Design review: a minibinder against an Actinomycetes winged helix protein

The target is a winged helix DNA-binding domain-containing protein from Actinomycetes, possibly a single domain of it.

Target sequence: MKVAAFLAGCDEAEFGTVAAQTSTSASVLSKAATALEDAGYVRVRKGHVGRRPRTWLCLTEEGRAAYSAHLRALEDLTALARTSTGATLEDS

Starting binder, 92 residues: SLSPAMRRLLRRLARRLRGMASEREAAAFAAMAPPEIAEQARAEGRSPSRRERAIMRELRRLGVRMDRALQAGNREEFRRLQRRYVEFLESQ

In silico complex, binder last:
């Protein structure tokens, strides 16, 4: 969920930036990105900055819709409970 | 063809979605089905098959339409799409 939340605020983000901003190890982020790409929610773009290979991540249209649906359901839970967010937001 | 575990997952998803009265909860639940399918394939030690990818693609398309209907306040269309989603899962 942290990865999806971060990407929702961007058009596209470089893999290292996502890892740093979400406090996610490269290994964990790679597995999460693979699962989201398999599901069709994230698109992965490979390229280079100079000679360095780089990977960029963005949400697909479907991924943005899925994230928005989750936020709307969460809004109902927080209005009802008036407390912290639900646990599903911590999964990614 | 789908594994027995995958078939059980799809039937469970259909059952749960059919029983959801809240449109926001239903939309959020539907949005989680594609990643759950991808995760089930990984739990079986493999990437999603061609058939599973096709299933996830159609579920994503229906989910986007459900989200659009929800945003438009079109309850009739939302319920029609929810039924289509359930019927699609049951037909696999």
């Amino acid at each position: 969920m942290k990865v999806a939340a971060f990407l929702a605020g961007c058009d596209e983000a470089e893999f290292g930036t996502v890892a740093a901003q979400t406090s996610t190890s490269a290994s964990v982020l790679s597995k999460a990105a693979t699962a989201l790409e398999d599901a069709g929610y994230v698109r992965v773009r490979k390229g280079h900055v100079g000679r360095r290979p780089r990977t960029w991540l963005c949400l697909t249209e479907e991924g943005r819709a899925a994230y928005s649906a989750h936020l709307r359901a969460l809004e109902d839970l927080t209005a009802l409970a008036r407390t912290s967010t639900g646990a599903t937001l911590e999964d990614s | 063809s789908l594994s027995p575990a995958m078939r059980r997952l799809l039937r469970r998803l259909a059952r749960r979605l059919r029983g959801m009265a809240s449109e926001r909860e239903a939309a959020a639940f539907a949005a989680m089905a594609p990643p759950e399918i991808a995760e089930q394939a990984r739990a079986e030690g493999r990437s999603p098959s061609r058939r599973e990818r096709a299933i996830m693609r159609e579920l994503r398309r229906l989910g986007v339409r459900m989200d659009r209907a929800l945003q438009a306040g079109n309850r009739e269309e939302f319920r029609r799409l929810q039924r289509r989603y359930v019927e699609f899962l049951e037909s696999q």

The site spans two stretches of the target: a helix end and loop at D38, A39, G40 and Y41, and a long helix carrying E62, A66, R72 and D76. The binder meets both with its second and third helices. All structures and binding outcomes here are computed, not measured.

1. For the binder in complex with the target, P35I is a predicted affinity-enhancing change. In the second helix, the proline rests against target A39 and Y41. Isoleucine keeps Y41 and trades A39 for L36, probably making a better hydrophobic fit. This variant replaces the starting binder as the current lead.

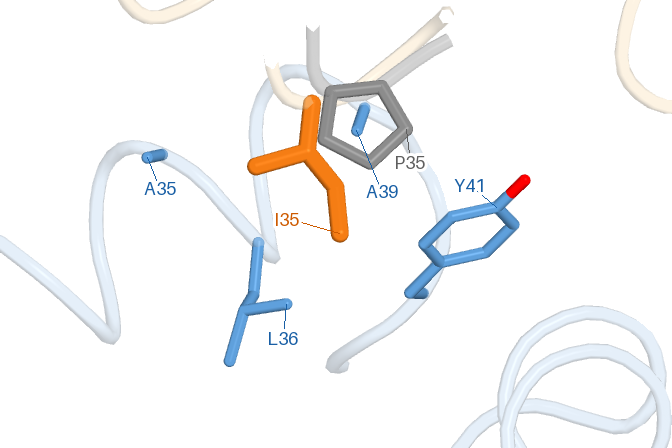
P35I beside target A35, L36, A39 and Y41, with the old side chain gray, the new one orange and target residues blue. Throughout, dashed lines are the polar contacts of just the one model drawn; only those that persist from model to model count as bonds in the text.

2. Honestly, the M56I mutant looks like an improvement in predicted binding. This third-helix position shifts from target D38 to A39, plausibly a better partner for a nonpolar side chain. Binder R24 also gains target A73 and binder E39 gains target A35, while binder R60 stops packing against A39. The mutation is kept.

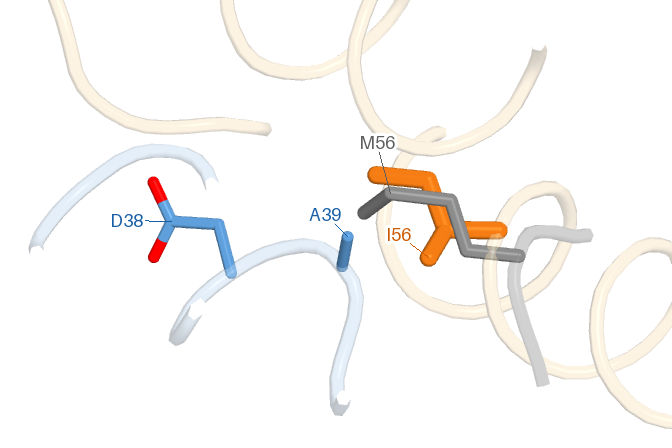
M56I beside target D38 and A39.

3. With I35P and Q71K, the predicted affinity of the binder for the target falls sharply. Restoring proline gives up target L36, and the third-helix lysine puts a positive charge near target R72, which glutamine only grazes. Binder R24 also loses target A73. Either mutation could contribute, and neither is kept.

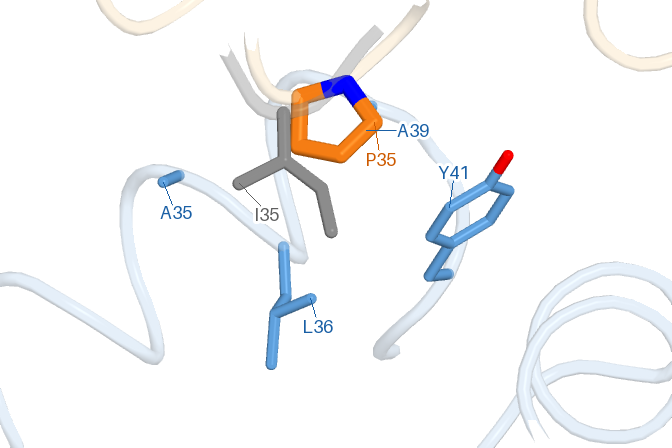
I35P with target A35, L36, A39 and Y41.

4. The A27W and R60Y variant is predicted to be strongly affinity-reducing. In the current lead, A27 in the second helix brushes target A69, while R60 in the third hydrogen-bonds to the target A39 backbone and lies against Y41 and E62. The variant cannot be placed reliably, so crowding by tryptophan and loss of that bond are only possible causes. Both mutations are dropped.

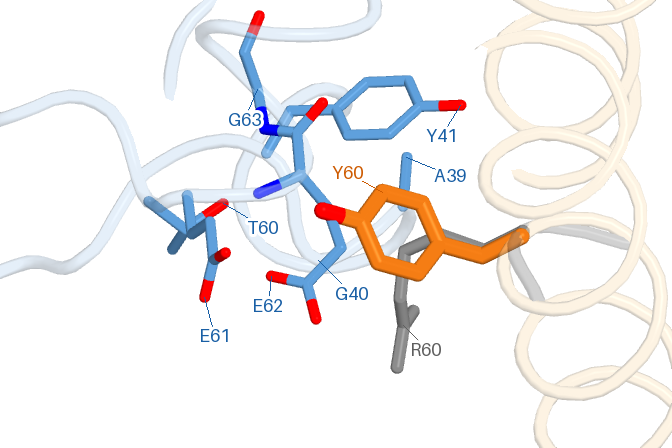
R60Y, overlaid on the earlier design's pose, near target A39, G40, Y41 and E62.

5. The A27L and M32I mutant looks like a long step backward in predicted binding. Before mutation, these second-helix residues sit lightly on target A69 and against target M1, respectively. No dependable pose emerges to explain the loss, though both variants that enlarge binder A27 fare poorly. The current lead stands.

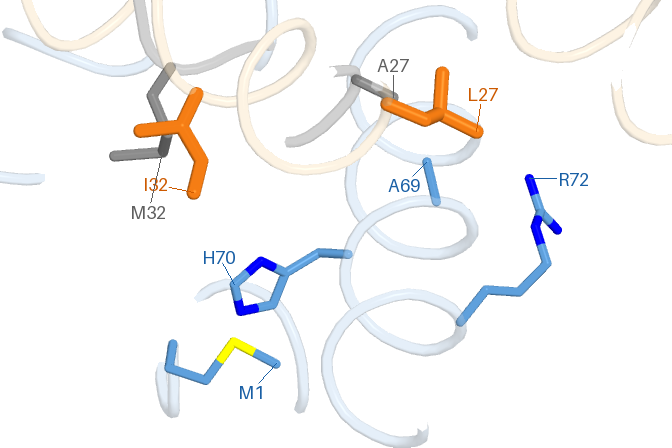
A27L and M32I with target M1, A69, H70 and R72.

6. With E25Q and S47P, predicted affinity rises. In the second helix, glutamate scarcely reaches target A73, whereas glutamine hydrogen-bonds to its backbone and contacts L77. An amide can donate a hydrogen bond where a carboxylate cannot, which may help. Binder loop position 47 has no lasting target contact either way, but proline could stiffen the loop, so the credit is unresolved. Both are kept, although binder R24 loses target A73.

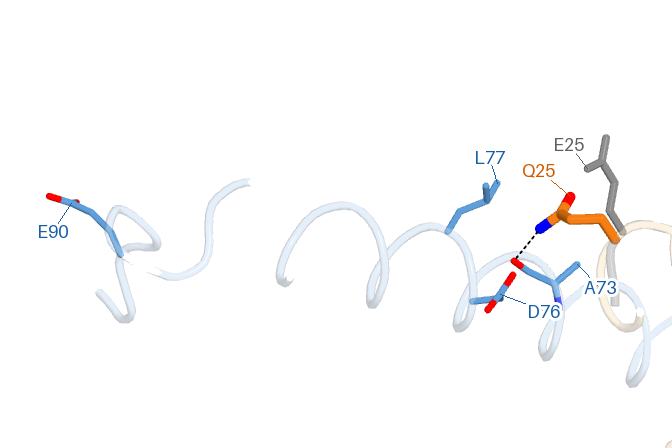
E25Q with target A73, D76, L77 and E90.

7. Together, R24F and A31I are computed to be a strongly affinity-reducing change. In the second helix, phenylalanine keeps contact with target R72 and D76 and adds A73, but forfeits the salt bridge to D76. Isoleucine retains the backbone hydrogen bond to target Y41 and the A66 contact, and adds packing against Y41. The lost charge pair or the added bulk may be responsible. Neither is kept.

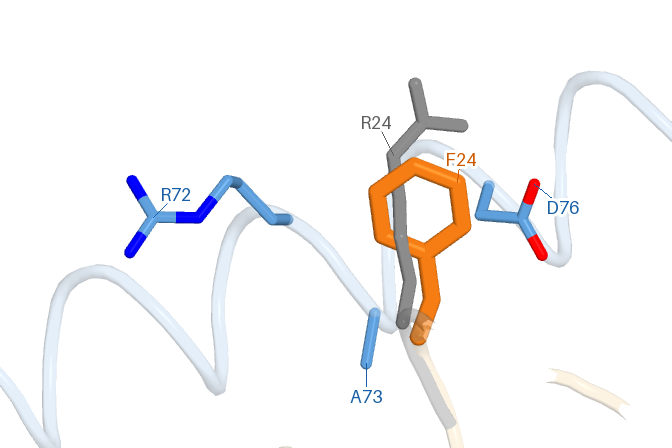
R24F beside target R72, A73 and D76.

8. Honestly, the P34F mutant looks like a major step backward in the predictions. This second-helix proline only skims target A39 and Y41, and the variant has no trustworthy pose. The ring may not fit, or proline may be needed to shape the binder's backbone. Proline stays.

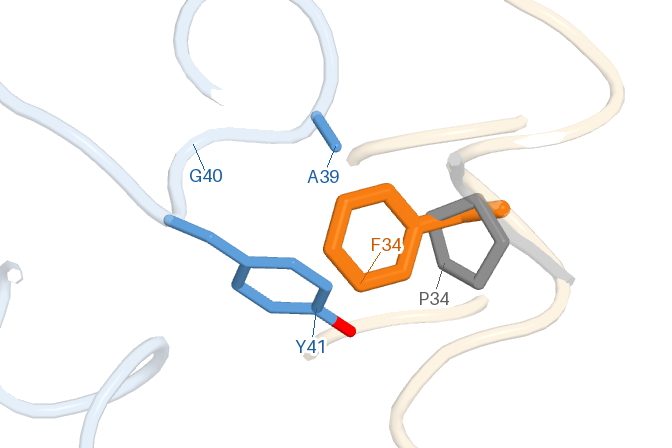
P34F, overlaid on the earlier design's pose, near target A39, G40 and Y41.

9. With A38T, modelled affinity falls steeply. The second-helix alanine rests on target D38, and threonine adds contact with A39 and a hydrogen bond to the target A35 backbone. Elsewhere, binder R60 loses target G40 and binder Q71 loses target R72. The branched side chain may nudge the binder out of position, and it suits a helix less well. Alanine stays.

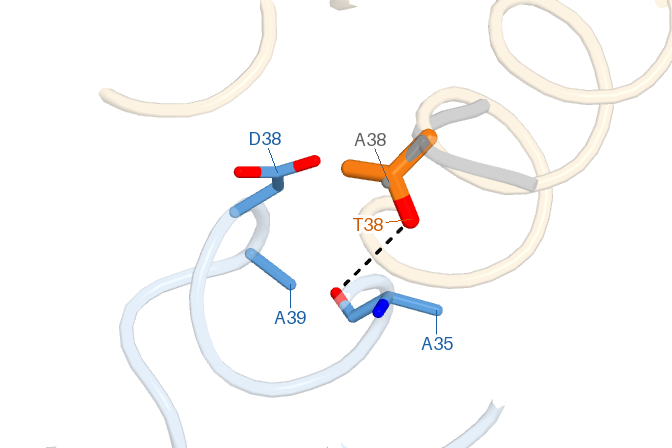
A38T beside target A35, D38 and A39.

10. For the modelled complex, A31W is an affinity-reducing change. Tryptophan preserves alanine's interactions, adds packing against target Y41 and Y67, and hydrogen-bonds to the A66 backbone. Binder R60 also gains a salt bridge with target E62. These gains do not explain the decline, and the mutation is dropped.

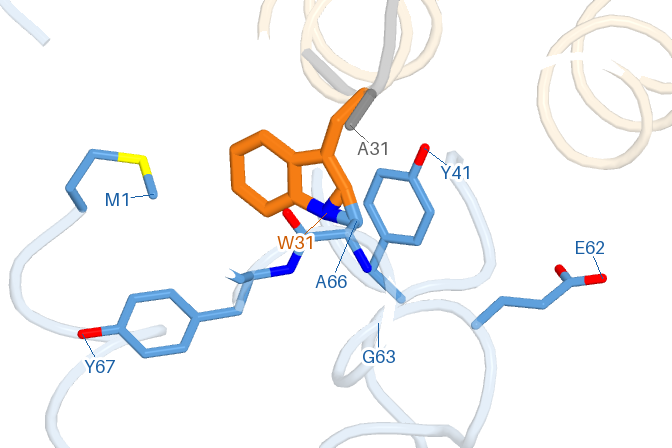
A31W among target M1, Y41, E62, A66 and Y67.

11. The Q25F and L70F mutant looks like a step backward in computed binding. Binder F25 spreads over target A73, D76, L77 and L80 but cannot make glutamine's hydrogen bond. In the third helix, F70 settles against target R72, which leucine hardly reaches, while binder Q71 loses that contact. The added packing may not repay these losses. Neither is kept.

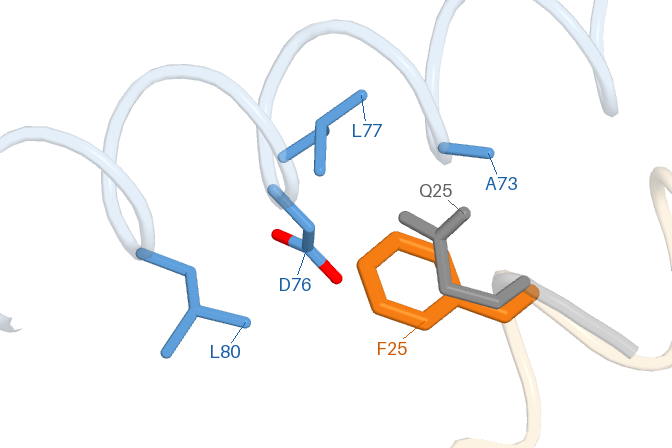
Q25F with target A73, D76, L77 and L80.

12. With D67K and L70F, predicted affinity drops sharply. In the current lead's third helix, D67 forms a salt bridge with target R72 and L70 grazes it. Lysine could repel that arginine, but the variant's placement is uncertain and the phenylalanine may contribute. The current lead is unchanged.

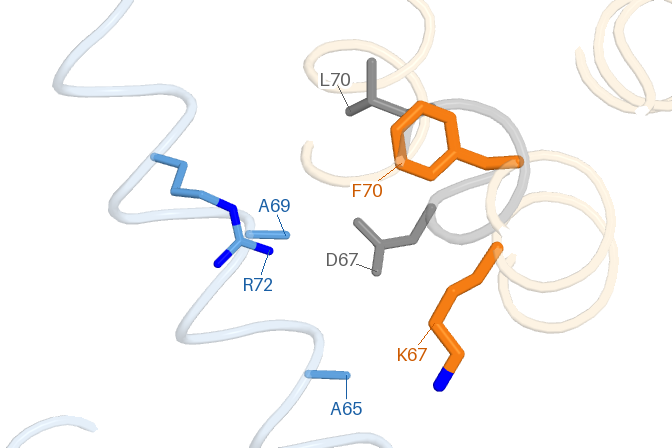
D67K and L70F with target A65, A69 and R72.

13. The R42A and D67E variant is expected to be strongly affinity-reducing. Binder R42, in the second helix, lies against target T34 and forms a salt bridge with D38 that alanine cannot make. Glutamate keeps the charge that pairs binder position 67 with target R72, but lengthens the side chain. No reliable pose results, and the two effects cannot be separated. Both are dropped.

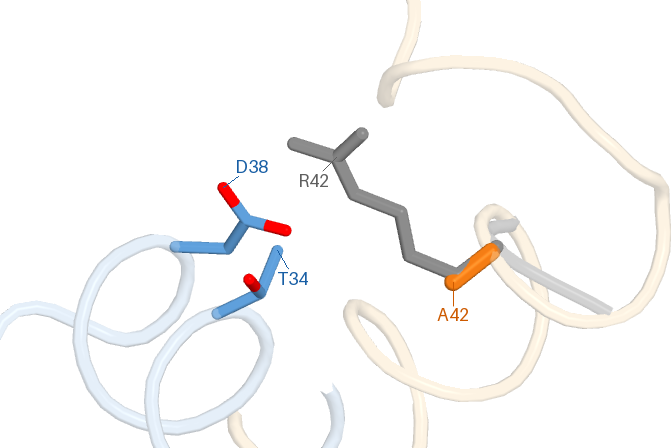
R42A, overlaid on the earlier design's pose, near target T34 and D38.

14. Honestly, the D67Y and Q71E mutant looks like an improvement in predicted binding. Tyrosine gives up the salt bridge with target R72 to lie across A65, S68 and A69, whose small side chains plausibly leave room for a ring. Binder E71 has less contact with R72 than glutamine does, though its charge is complementary. Binder P34 now packs against target A39 and binder L70 against R72, while binder R24 comes near R72's like charge. Both mutations are carried forward, with neither isolated as the cause.

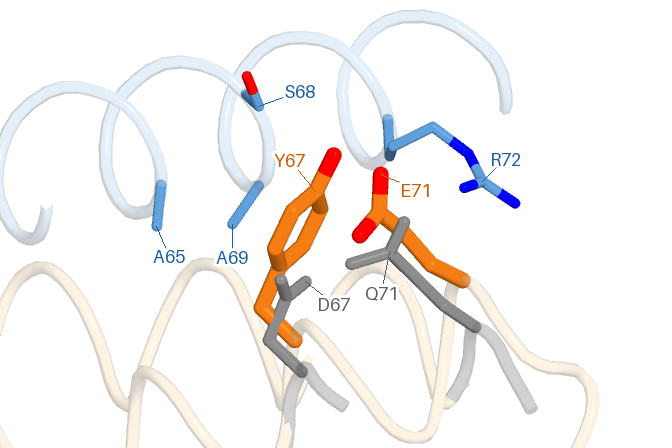
D67Y and Q71E with target A65, S68, A69 and R72.

15. With A28M and Y67M, computed affinity falls a long way. In the second helix, A28 brushes target A69, H70 and A73, whereas methionine presses on the latter two. Binder M67 keeps target S68 and A69 but swaps A65 for R72, and binder P34 loses target A39. Crowding or the missing ring could account for this. Neither is kept.

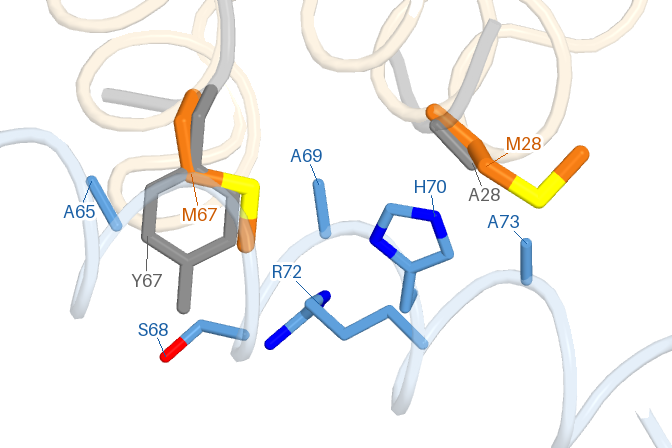
Y67M and A28M with target A65, S68, A69, H70, R72 and A73.

16. The S22N and A31F variant is a predicted affinity-reducing change. Binder loop position 22 hydrogen-bonds to target D76 with either side chain. Binder F31 keeps alanine's interactions and adds packing against target Y41, A65 and A69, while binder L70 loses target R72. The result echoes A31W, though asparagine may share the cost. Both are dropped.

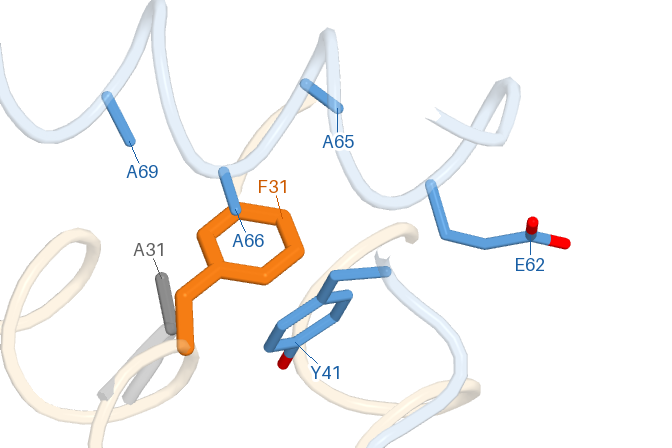
A31F among target Y41, E62, A65, A66 and A69.

17. The A38Y mutant looks like a large step backward in modelled binding. Alanine sits against target D38, and with tyrosine the binder finds no convincing placement. Alongside A38T, this suggests there is little spare room here. The current lead stands.

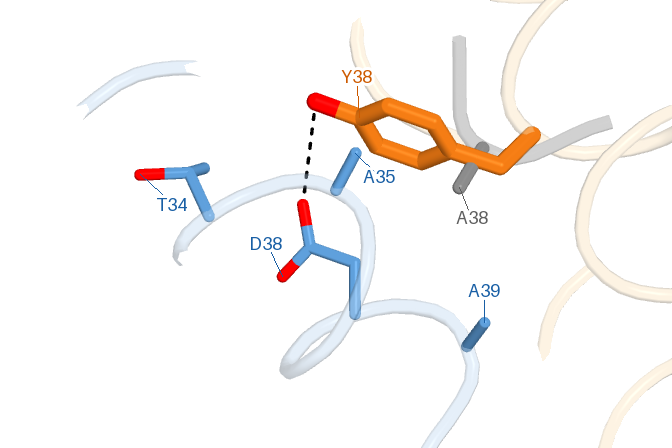
A38Y beside target T34, A35, D38 and A39.

18. With A28V, the predicted affinity of the binder for the target falls sharply. Valine bears on target A69 and H70, which alanine only skims. Binder Q25 loses its hydrogen bond to target A73, and binder P34 and L70 lose target A39 and R72, respectively. As with methionine, extra bulk may prop the helices apart. Alanine stays.

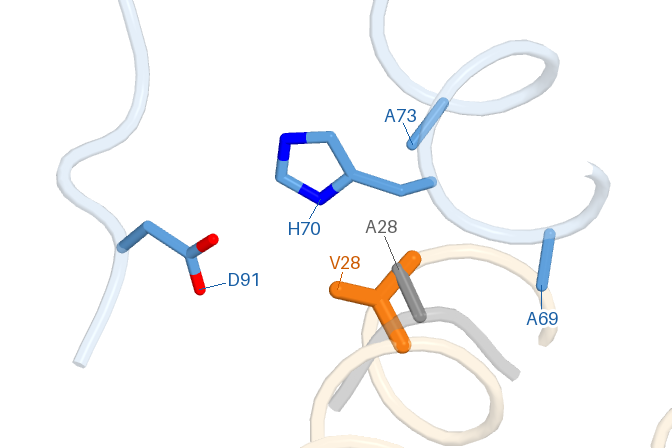
A28V with target A69, H70, A73 and D91.

The best design overall is variant 14, carrying E25Q, P35I, S47P, M56I, D67Y and Q71E. Its predicted binding is far better than the starting binder's, and its interface is modelled with confidence.

Final sequence: SLSPAMRRLLRRLARRLRGMASERQAAAFAAMAPIEIAEQARAEGRPPSRRERAIIRELRRLGVRMYRALEAGNREEFRRLQRRYVEFLESQ

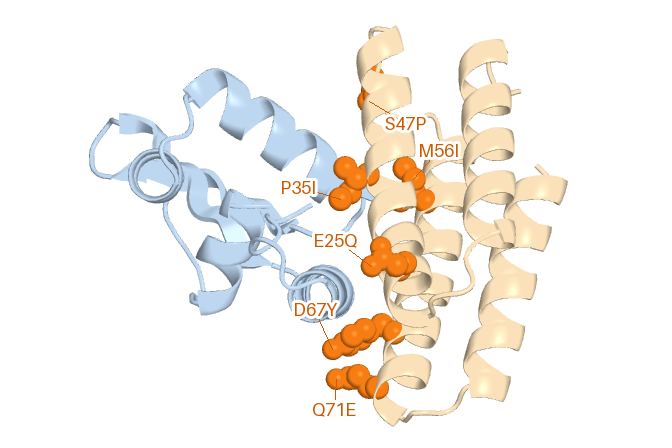
The final complex, with the target pale blue, the binder pale orange and side chains that differ from the start as orange spheres.

Around target L36 to Y41, the predictions favor branched hydrophobic side chains at binder positions 35 and 56, where each isoleucine helps as a single mutation. Polar contacts accompany them: binder R42 pairs with target D38, R60 bonds to the target A39 backbone, and the binder A31 backbone bonds to target Y41. Along the target's long helix, they favor binder R24 at target D76, a hydrogen-bond donor at binder 25 for the A73 backbone, and a ring at binder 67 over target A65, S68 and A69, alongside binder E71. The support for these arginines and for Q25, Y67 and E71 comes from paired mutations, so their individual shares are uncertain.

The predictions also favor keeping alanine at binder positions 28, 31 and 38, probably at 27 too, and proline at 34. They argue against enlarging these residues even when doing so adds contacts and, more tentatively, against placing lysine at binder 67 or 71, next to target R72.